# Side-chain swaps in a minibinder against a spermidine/putrescine-binding protein

A glutamate on one of the target's helices stood out at this site, surrounded by lysines and hydrophobic side chains from a 93-residue minibinder. The target was the substrate-binding protein of a spermidine/putrescine ABC transporter from Alphaproteobacteria. All structures and binding effects here were computed, not measured.

Target sequence: MNYLKVARISVVVSLCASPAMARDFTIAAWGGNYQDAQREAYFNPFAKAQGLKFVETTYLGGLAELKAMGDTGNVTWDLVMSGGTDAQLACDEGLLEEIDWDALGGGKELLPAAVQPCAAGNVVIGNGFAYNTEAFAAEAPKDWSDFFNLEKFPGKRGLINNPYMNLESALMADGVPLDQIYEVLSTPEGVDRAFAKLDTIKSELQFWEAGSQPVEWLVANNVAMSSAYNGRIITAKKEGKPLEFVWKNHIYNIDVWAIPKGAPYKEQALEFLKIANTAEAQAKFSAAMPYGPTNVNAGKLMSPETVKDLPVGENIAEALPYSDSFWIENYDSLKERWSNWVVQ

Starting binder: SVEEAFEEIKELVSEANKAEPSDEHKKAVKEIGQLFLNLIKRIKDQMLKLYKDGDDDDPDVKARRAELFAILMEVKELMAAFMKKHGVDLSPI

The two are predicted to dock like this:
């Protein structure tokens, strides 16, 4: 009966910080139909497999958002779809996590160019040229030399308003072997040679800014041929437009998945890459958005009709890989020369 | 300014969302799409300039970086909704 009150009341100041509610897993990609295809092929299966919610946002390239995240330490993205050039620049600046390729099986199922220190290559974009099949029913252009041959194939040509893709294709049209293109472009004489070749068709050139313009121009017969992204031409072809894409000696670039440095869900981002690297997921993406897989086995899951319209198999075997390192080093000077050349 | 350009785009989007389908409406939607892309580029160029030239310890520089990033996020949200409503694909490829 009766109290021994110990005279020490320990006031536990409960530093119950309300648990900060972690933000949802956040994926930044190109938007539009491209991102709709990624949602079905990658995001939804990943979210189901991990039992997680995710949020999407858009990203149109460049380093601005990644620099803002690195500067503040407030990393709001866990995955970002990027072009190869931007990913290499971001990696060099320490803005991206290194990819744990050992956890991904070394990436042996992927094109070698897809296995990068800070990025996993996911999508192959073909950069070739296209024509209206009704304009060329008897004999169609077959390569870049035909593109530059105004005598055999009269009419206007569309080109992207940038030096990249155009200097390479000009040299291919001038007989430079694929494995020498960037070596030649690394010399002043090689650059002069590329512009001299472009001069031979300059009177018939018109320059596109948006990837939709080549389709519009070809359908309207405003140009006889135009450089184009393969996916824009193949989409139009599937809609019944009389267009064909020329694969021979096209230039391909790779869009990549990257993980922003310090991403809170970087472990789940690695699990995403396990799904996104599969032949099955990439074949599903290519069915909805007609760009190529980086998984070398994805073509086996596609019909022959599909394969012939993608940068896969024979279509990529003798294509020129776009050199991110060449253009990182040379873009500013070559863009200045290009811009002056265009207005002459 | 960036802020003024965004207010103008919001007004144009509001008008386009109310408009009847027509060839004039399709042209206006394309023009608004280009204004979005131009504004996004302009915001990003200003952000990159502040990171290149700005004093990292200056509170006015820090505040402007945060303002530009917040505006960029709002512009991208409005652009995504605009693309969906009007069936426009402004993605780079």
């Amino acid at each position: 009966m009766n109290y021994l009150k110990v005279a020490r009341i320990s006031v536990v100041v409960s530093l119950c910080a309300s648990p900060a509610m972690a933000r949802d897993f956040t994926i930044a990609a190109w938007g539009g139909n491209y991102q709709d295809a990624q949602r079905e092929a990658y995001f939804n299966p990943f979210a189901k497999a991990q039992g997680l919610k995710f949020v999407e946002t858009t990203y149109l390239g460049g380093l601005a958002e990644l620099k803002a995240m690195g500067d503040t330490g407030n990393v709001t993205w866990d995955l970002v779809m990027s072009g190869g050039t931007d990913a290499q620049l971001a990696c060099d600046e320490g803005l991206l996590e290194e990819i744990d390729w050992d956890a991904l099986g070394g990436g042996k199922e992927l094109l070698p160019a897809a296995v990068q220190p800070c990025a996993a290559g996911n999508v192959v974009i073909g950069n070739g040229f296209a024509y209206n099949t009704e304009a060329f029913a008897a004999e169609a252009p077959k390569d870049w030399s035909d593109f530059f041959n105004l005598e055999k194939f009269p009419g206007k040509r569309g080109l992207i308003n940038n030096p990249y893709m155009n200097l390479e294709s000009a040299l291919m049209a001038d007989g430079v072997p694929l494995d020498q293109i960037y070596e030649v472009l690394s010399t002043p004489e090689g650059v002069d040679r590329a512009f001299a070749k472009l001069d031979t068709i300059k009177s018939e050139l018109q320059f596109w800014e948006a990837g939709s313009q080549p389709v519009e121009w070809l359908v309207a017969n405003n140009v006889a041929m135009s450089s184009a992204y393969n996916g824009r031409i193949i989409t139009a072809k599937k809609e019944g437009k009389p267009l064909e894409f020329v694969w021979k000696n096209h230039i391909y670039n790779i869009d990549v998945w990257a993980i922003p440095k310090g991403a809170p869900y970087k472990e789940q981002a690695l699990e995403f890459l396990k799904i996104a690297n599969t032949a099955e997921a990439q074949a599903k993406f290519s069915a909805a958005m007609p760009y190529g897989p980086t998984n070398v086995n994805a073509g086996k899951l596609m019909s022959p009709e599909t394969v012939k319209d993608l940068p896969v198999g024979e279509n990529i075997a003798e294509a020129l890989p776009y050199s991110d390192s060449f253009w990182i080093e040379n873009y500013d000077s070559l863009k200045e020369r290009w811009s002056n050349w265009v207005v002459q | 300014s960036v802020e003024e350009a965004f207010e103008e785009i919001k007004e144009l989007v509001s008008e386009a969302n109310k408009a009847e389908p027509s060839d004039e409406h399709k042209k206006a939607v394309k023009e608004i799409g280009q204004l979005f892309l131009n504004l996004i580029k302009r915001i990003k160029d200003q952000m990159l300039k502040l990171y290149k030239d700005g004093d990292d310890d200056d509170p006015d520089v820090k505040a402007r970086r945060a303002e530009l990033f917040a505006i960029l996020m709002e512009v991208k949200e409005l652009m995504a909704a605009f693309m969906k409503k009007h069936g426009v694909d402004l993605s780079p490829i």

That glutamate, Glu65, faced the binder's second and third helices. The binder's C-terminal tail lay among the target's Trp30, Tyr34, Tyr229 and Tyr291.

## Variant 1: L72M

Applied to the starting design, L72M was predicted to disfavor binding. Leu72, in the binder's third helix, rested against target Glu65, as did methionine. Binder Asp89 gained a hydrogen bond to target Asn33, but binder Tyr51 lost contact with target Ala68, suggesting a shifted fit.

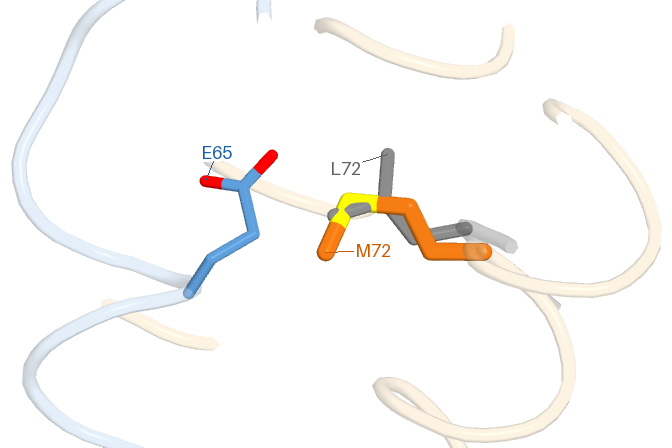
L72M beside target Glu65, with the old side chain gray, the new one orange and the target blue. In every panel, a dashed line is a polar contact in that particular model; the discussion ignores those that don't recur across predictions.

## Variant 2: L72V

The binder was changed by L72V, and predicted binding suffered. Valine had no stable contact with the target, probably being too short to reach Glu65 as leucine had. New packing between that glutamate and binder Lys44 apparently did not compensate.

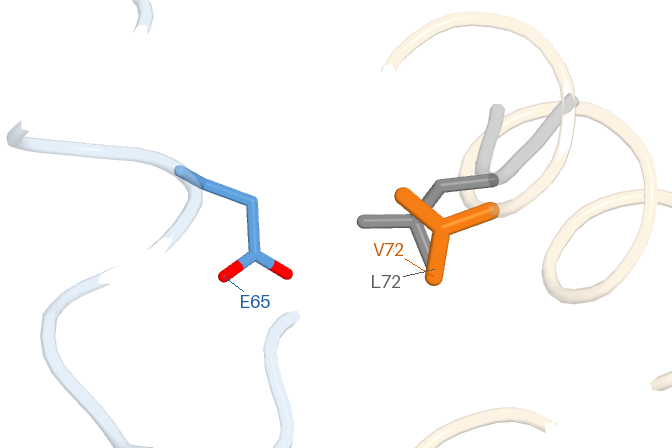
L72V beside target Glu65.

## Variant 3: K44R

Versus the starting design, K44R was predicted to bind far worse. Lys44, in the binder's second helix, had hydrogen-bonded to the target's Gly61 backbone, touched Ala64 and formed a salt bridge with Glu65. Arginine kept the charge, but the binder could not be placed reliably. Its broader tip may have fitted poorly.

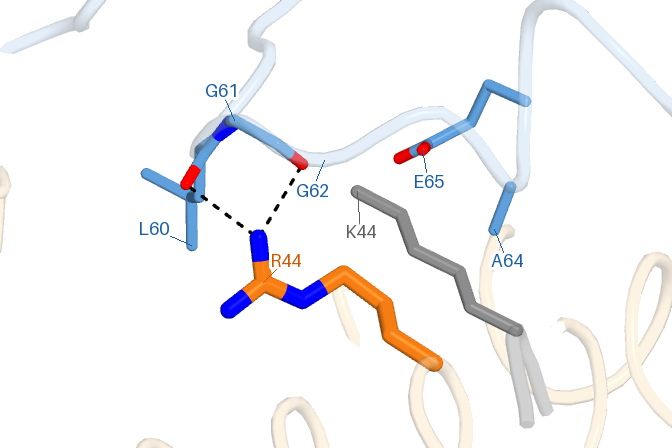
K44R with target Gly61, Ala64 and Glu65.

## Variant 4: D89S

D89S was flagged with a steep drop in predicted affinity. Asp89, in the binder's tail, had only grazed target Gly32 and Asn33, yet the serine variant gave no dependable bound structure. Those faint contacts did not explain so large a loss.

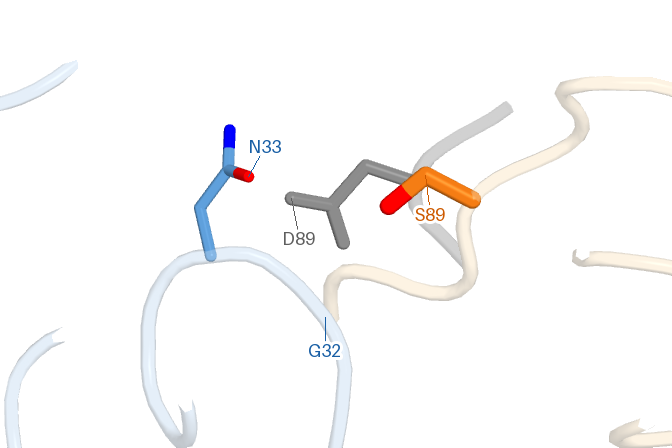
D89S near target Gly32 and Asn33.

## Variant 5: I93M

Modelling suggested that I93M left recognition of the target about the same. Like isoleucine, methionine at the binder's last position nestled against target Tyr34, Ile125, Tyr229 and Tyr291, its backbone hydrogen-bonding to Arg232 and Tyr291. It also reached target Trp30, without evident benefit, so isoleucine stayed.

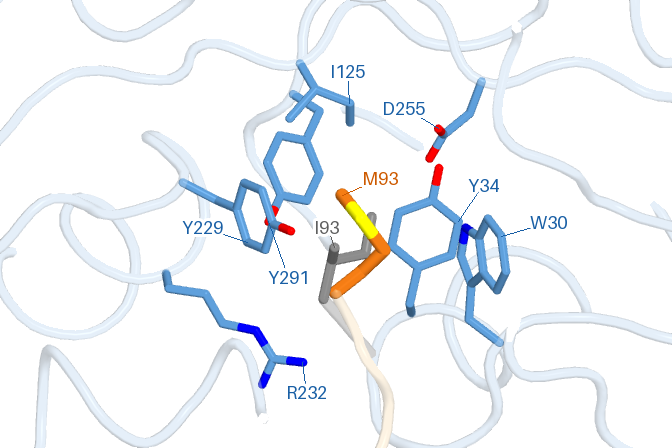
I93M among target Trp30, Tyr34, Ile125, Tyr229 and Tyr291.

## Variant 6: D89P

Applied to the starting design, D89P strongly disfavored computed binding. Aspartate's light touch on target Gly32 and Asn33 disappeared. Binder Ile93 also left target Tyr34 and Ile125, and binder Phe69 left target Glu65. Proline's rigid backbone may have redirected the tail, though the serine result suggested that losing aspartate itself mattered.

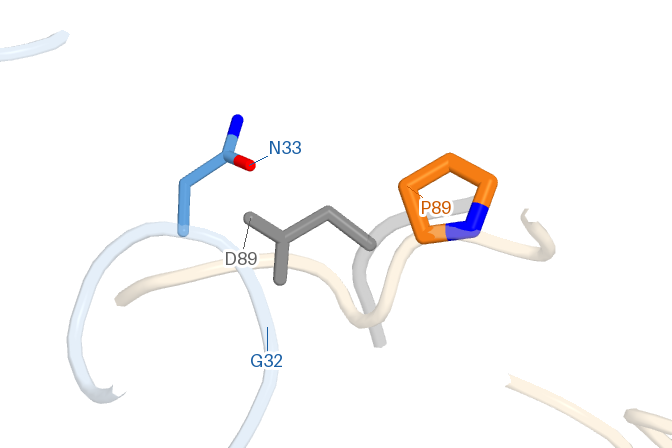
D89P near target Gly32 and Asn33.

## Variant 7: K44H

The binder was changed by K44H, with no net effect expected on binding. Histidine stayed against target Ala64 and replaced the Glu65 salt bridge with a hydrogen bond, but lost the Gly61 backbone bond. A salt bridge therefore seemed dispensable here. The swap was not kept.

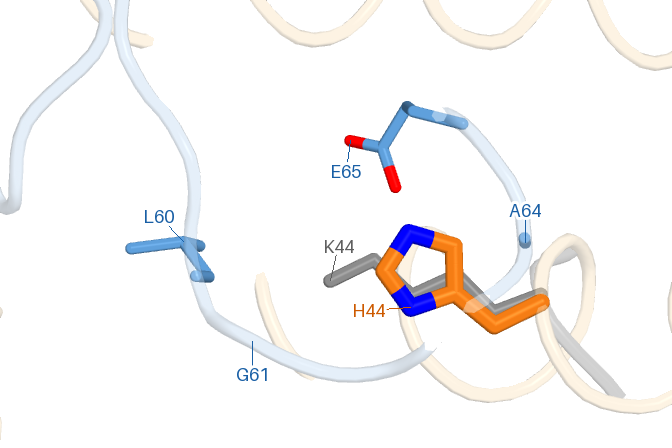
K44H with target Gly61, Ala64 and Glu65.

## Variant 8: K44Q

Versus the starting design, K44Q was predicted to bind better. Glutamine preserved lysine's contacts with the target's Gly61 backbone and Ala64 while hydrogen-bonding to Glu65. A neutral amide may have been cheaper to bury than lysine or arginine, and it kept the backbone bond that histidine missed. This became the best design so far.

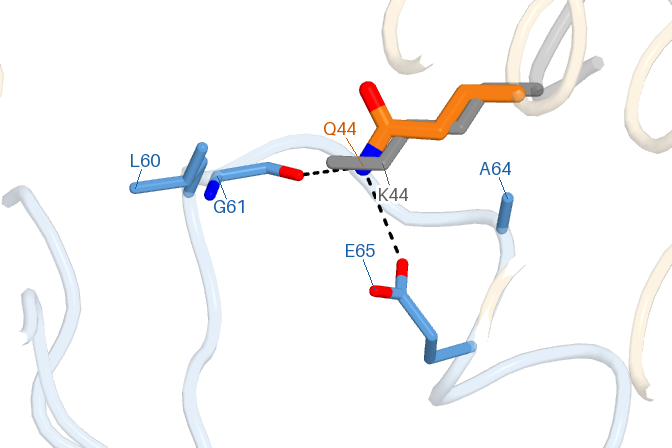
K44Q with target Gly61, Ala64 and Glu65.

## Variant 9: I93R

With I93R added to K44Q, predicted affinity went up. Arginine kept isoleucine's contacts with target Tyr34 and Ile125, traded packing against Tyr229 and Tyr291 for Trp30, and formed a salt bridge with Asp255. A long side chain with a positive tip plausibly suited an aromatic pocket containing an acid. Both swaps were carried forward.

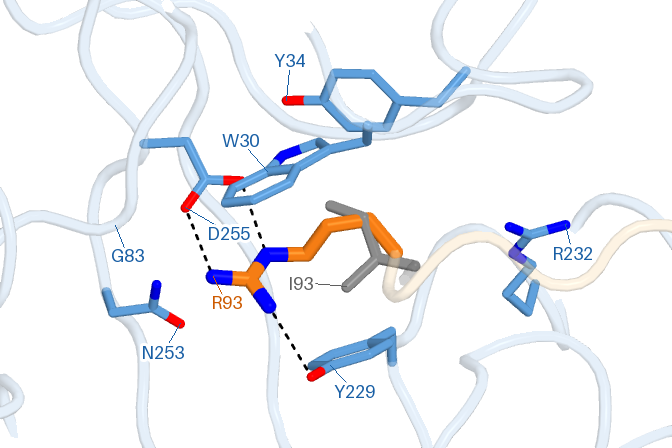
I93R among target Trp30, Tyr34, Tyr229 and Asp255.

## Variant 10: L48Y

Modelling suggested that L48Y hindered recognition relative to the best design so far. Leu48, in the binder's second helix, had covered target Leu63, Ala64 and Lys67, whereas tyrosine met Asp332 instead. Binder Gln44 and Tyr51 lost their respective packing against target Ala64 and Asp71. The ring was probably too large for leucine's spot.

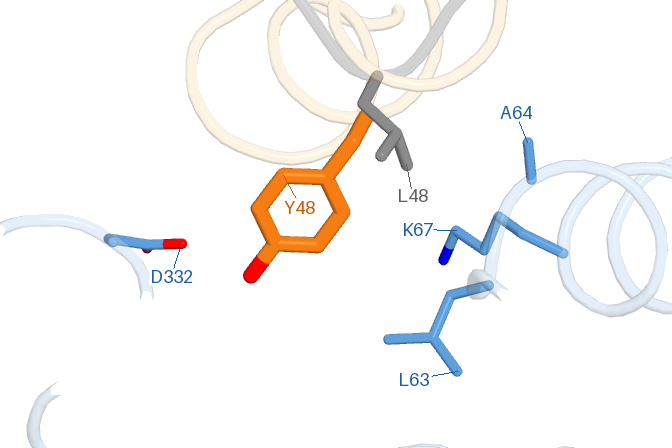
L48Y with target Leu63, Ala64, Lys67 and Asp332.

## Variant 11: L72N

Applied to the best design so far, L72N disfavored predicted binding. Asparagine replaced leucine's packing against target Glu65 with a hydrogen bond. Together with methionine and valine, this suggested that both leucine's shape and its nonpolar surface mattered, even beside a charged residue.

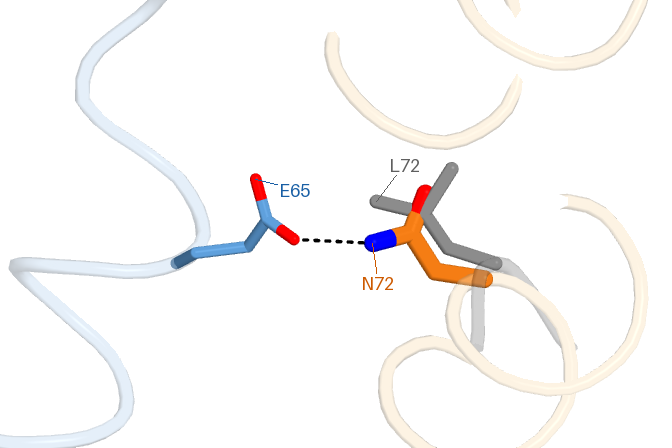
L72N beside target Glu65.

## Variant 12: S91D

The binder was changed by S91D, and a large computed impairment followed. Ser91, in the tail, had touched target Trp30 and Gly31 and hydrogen-bonded to Arg232. Aspartate bonded to target Tyr291 instead, while binder Pro92 lost target Leu60 and binder Arg93 lost target Trp30 and Tyr34. The added size and charge likely unseated the tail.

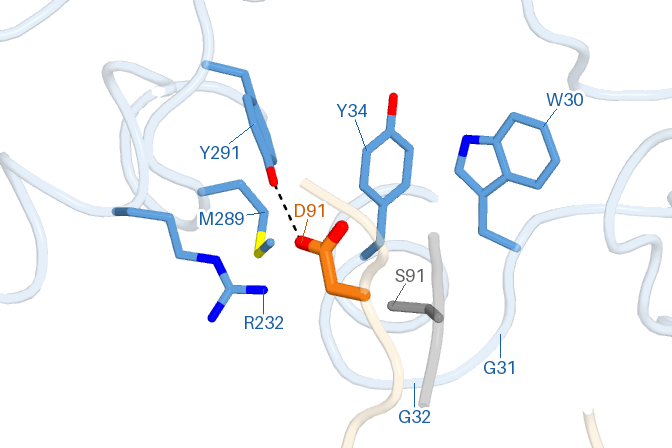
S91D with target Trp30, Gly31, Arg232 and Tyr291.

## Variant 13: M47R

Versus the best design so far, M47R was expected to bind far worse. Met47, in the binder's second helix, had leaned on target Ala64, while arginine only skimmed Ala64, Glu65 and Ala68. Binder Gln44 lost its bond to target Gly61, and binder Phe69 left target Glu65 and Ala68. Despite the nearby glutamate, this spot seemed to prefer nonpolar packing.

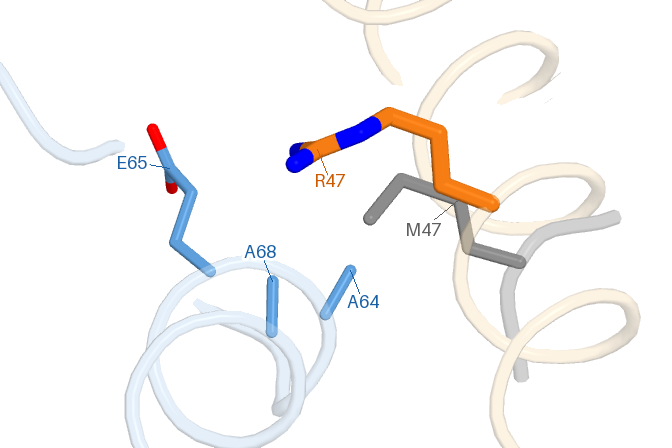
M47R with target Ala64, Glu65 and Ala68.

## Variant 14: I40R

For I40R, predicted affinity was sharply down. Isoleucine and arginine both touched target Leu60 from the binder's second helix, but contacts changed around them. Binder Leu37 and Lys41 picked up target Ala210 and Glu209 respectively, while binder Gln44 and Leu48 lost target Ala64. Accommodating a long, charged side chain may have displaced the helix.

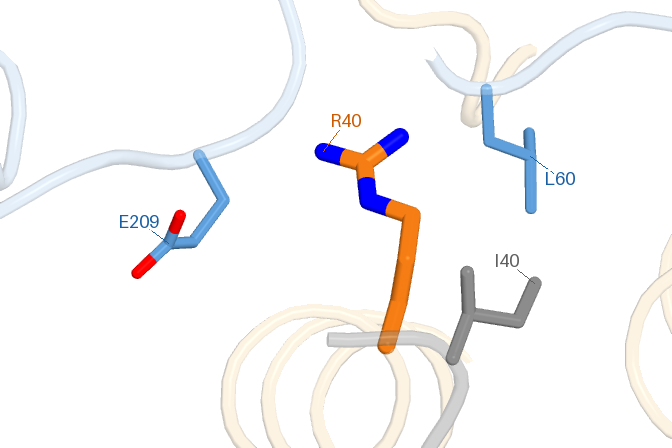
I40R with target Leu60 and Glu209.

## Variant 15: P92F

Modelling suggested that P92F weakened recognition of the target. Phenylalanine retained the tail proline's contacts with target Trp30 and Leu60 and added main-chain hydrogen bonds to Trp30 and Gly211. However, binder Arg93 lost its packing against target Asp255. Proline's stiffness may have helped position its neighbor.

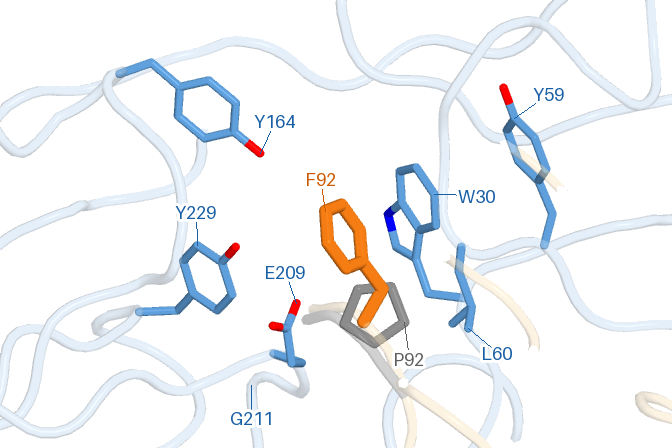
P92F with target Trp30, Leu60 and Gly211.

## Variant 16: K76N

Applied to the best design so far, K76N favored predicted binding. Lys76, in the binder's third helix, had engaged target Thr58 and formed a salt bridge with Glu65. Asparagine instead lay against target Tyr59 and hydrogen-bonded to Glu65. Binder Phe69 left that glutamate, but binder Met73 and Met83 reached target Trp77 and Gly31 respectively. The shorter side chain perhaps let the helix settle closer, and the swap was kept.

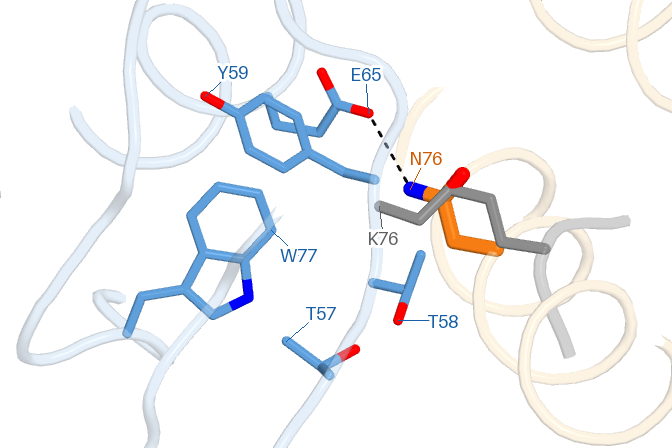
K76N with target Thr58, Tyr59, Glu65 and Trp77.

## Variant 17: R93F

The binder was changed by R93F, with essentially no predicted effect. Phenylalanine gave up the salt bridge to target Asp255 but fitted against Tyr34, Ile125, Tyr229 and Tyr291, keeping its backbone bonds. Binder Asp89 lost a salt bridge to target Arg232, while binder Lys41 no longer sat near the like-charged target Lys335. Aromatic packing and reduced repulsion may have offset the losses. Arginine stayed.

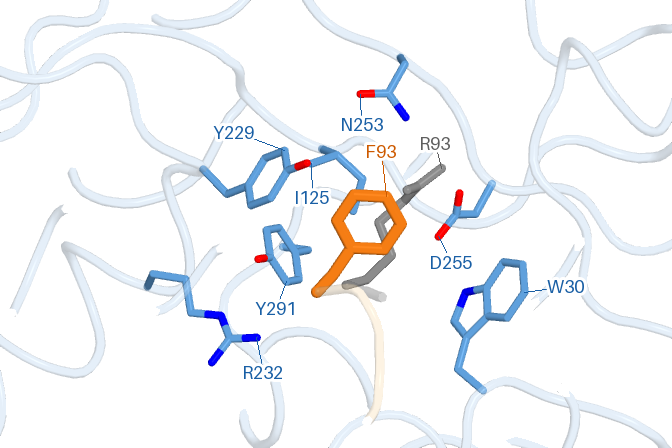
R93F among target Ile125, Tyr229, Asp255 and Tyr291.

## The final design and what this target wanted

The best design overall carried K44Q, K76N and I93R. It was predicted to bind far better than the start, with a confidently modelled interface.

Final binder: SVEEAFEEIKELVSEANKAEPSDEHKKAVKEIGQLFLNLIKRIQDQMLKLYKDGDDDDPDVKARRAELFAILMEVNELMAAFMKKHGVDLSPR

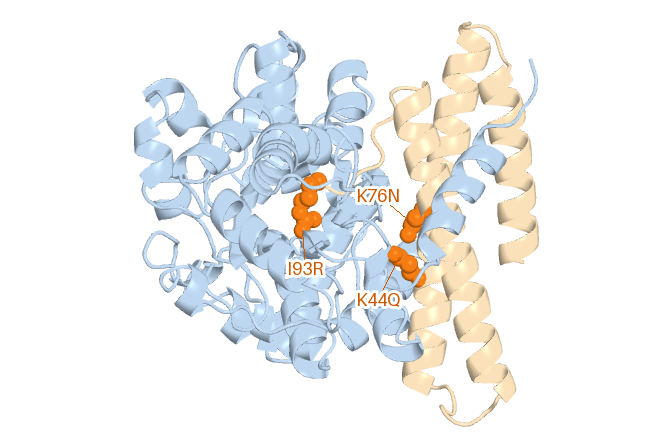
The final complex, with the target pale blue, the binder pale orange and the K44Q, K76N and I93R side chains as orange spheres.

Around target Glu65, the predictions favored neutral amides at binder positions 44 and 76, with leucine at 72. Binder Ile40, Met47 and Leu48 supplied nonpolar contact along target Leu60, Leu63 and Ala64. In the binder's tail, the predictions favored aspartate at 89, a small serine at 91, proline at 92 and a large residue at 93, where arginine and phenylalanine served about equally in the target's aromatic pocket.

They argued against arginine at binder positions 40, 44 or 47, aromatic bulk at 48 or 92, an acid at 91, and the replacements tried for Leu72 and Asp89. A nearby opposite charge or an extra hydrogen bond was not enough on its own to improve predicted binding.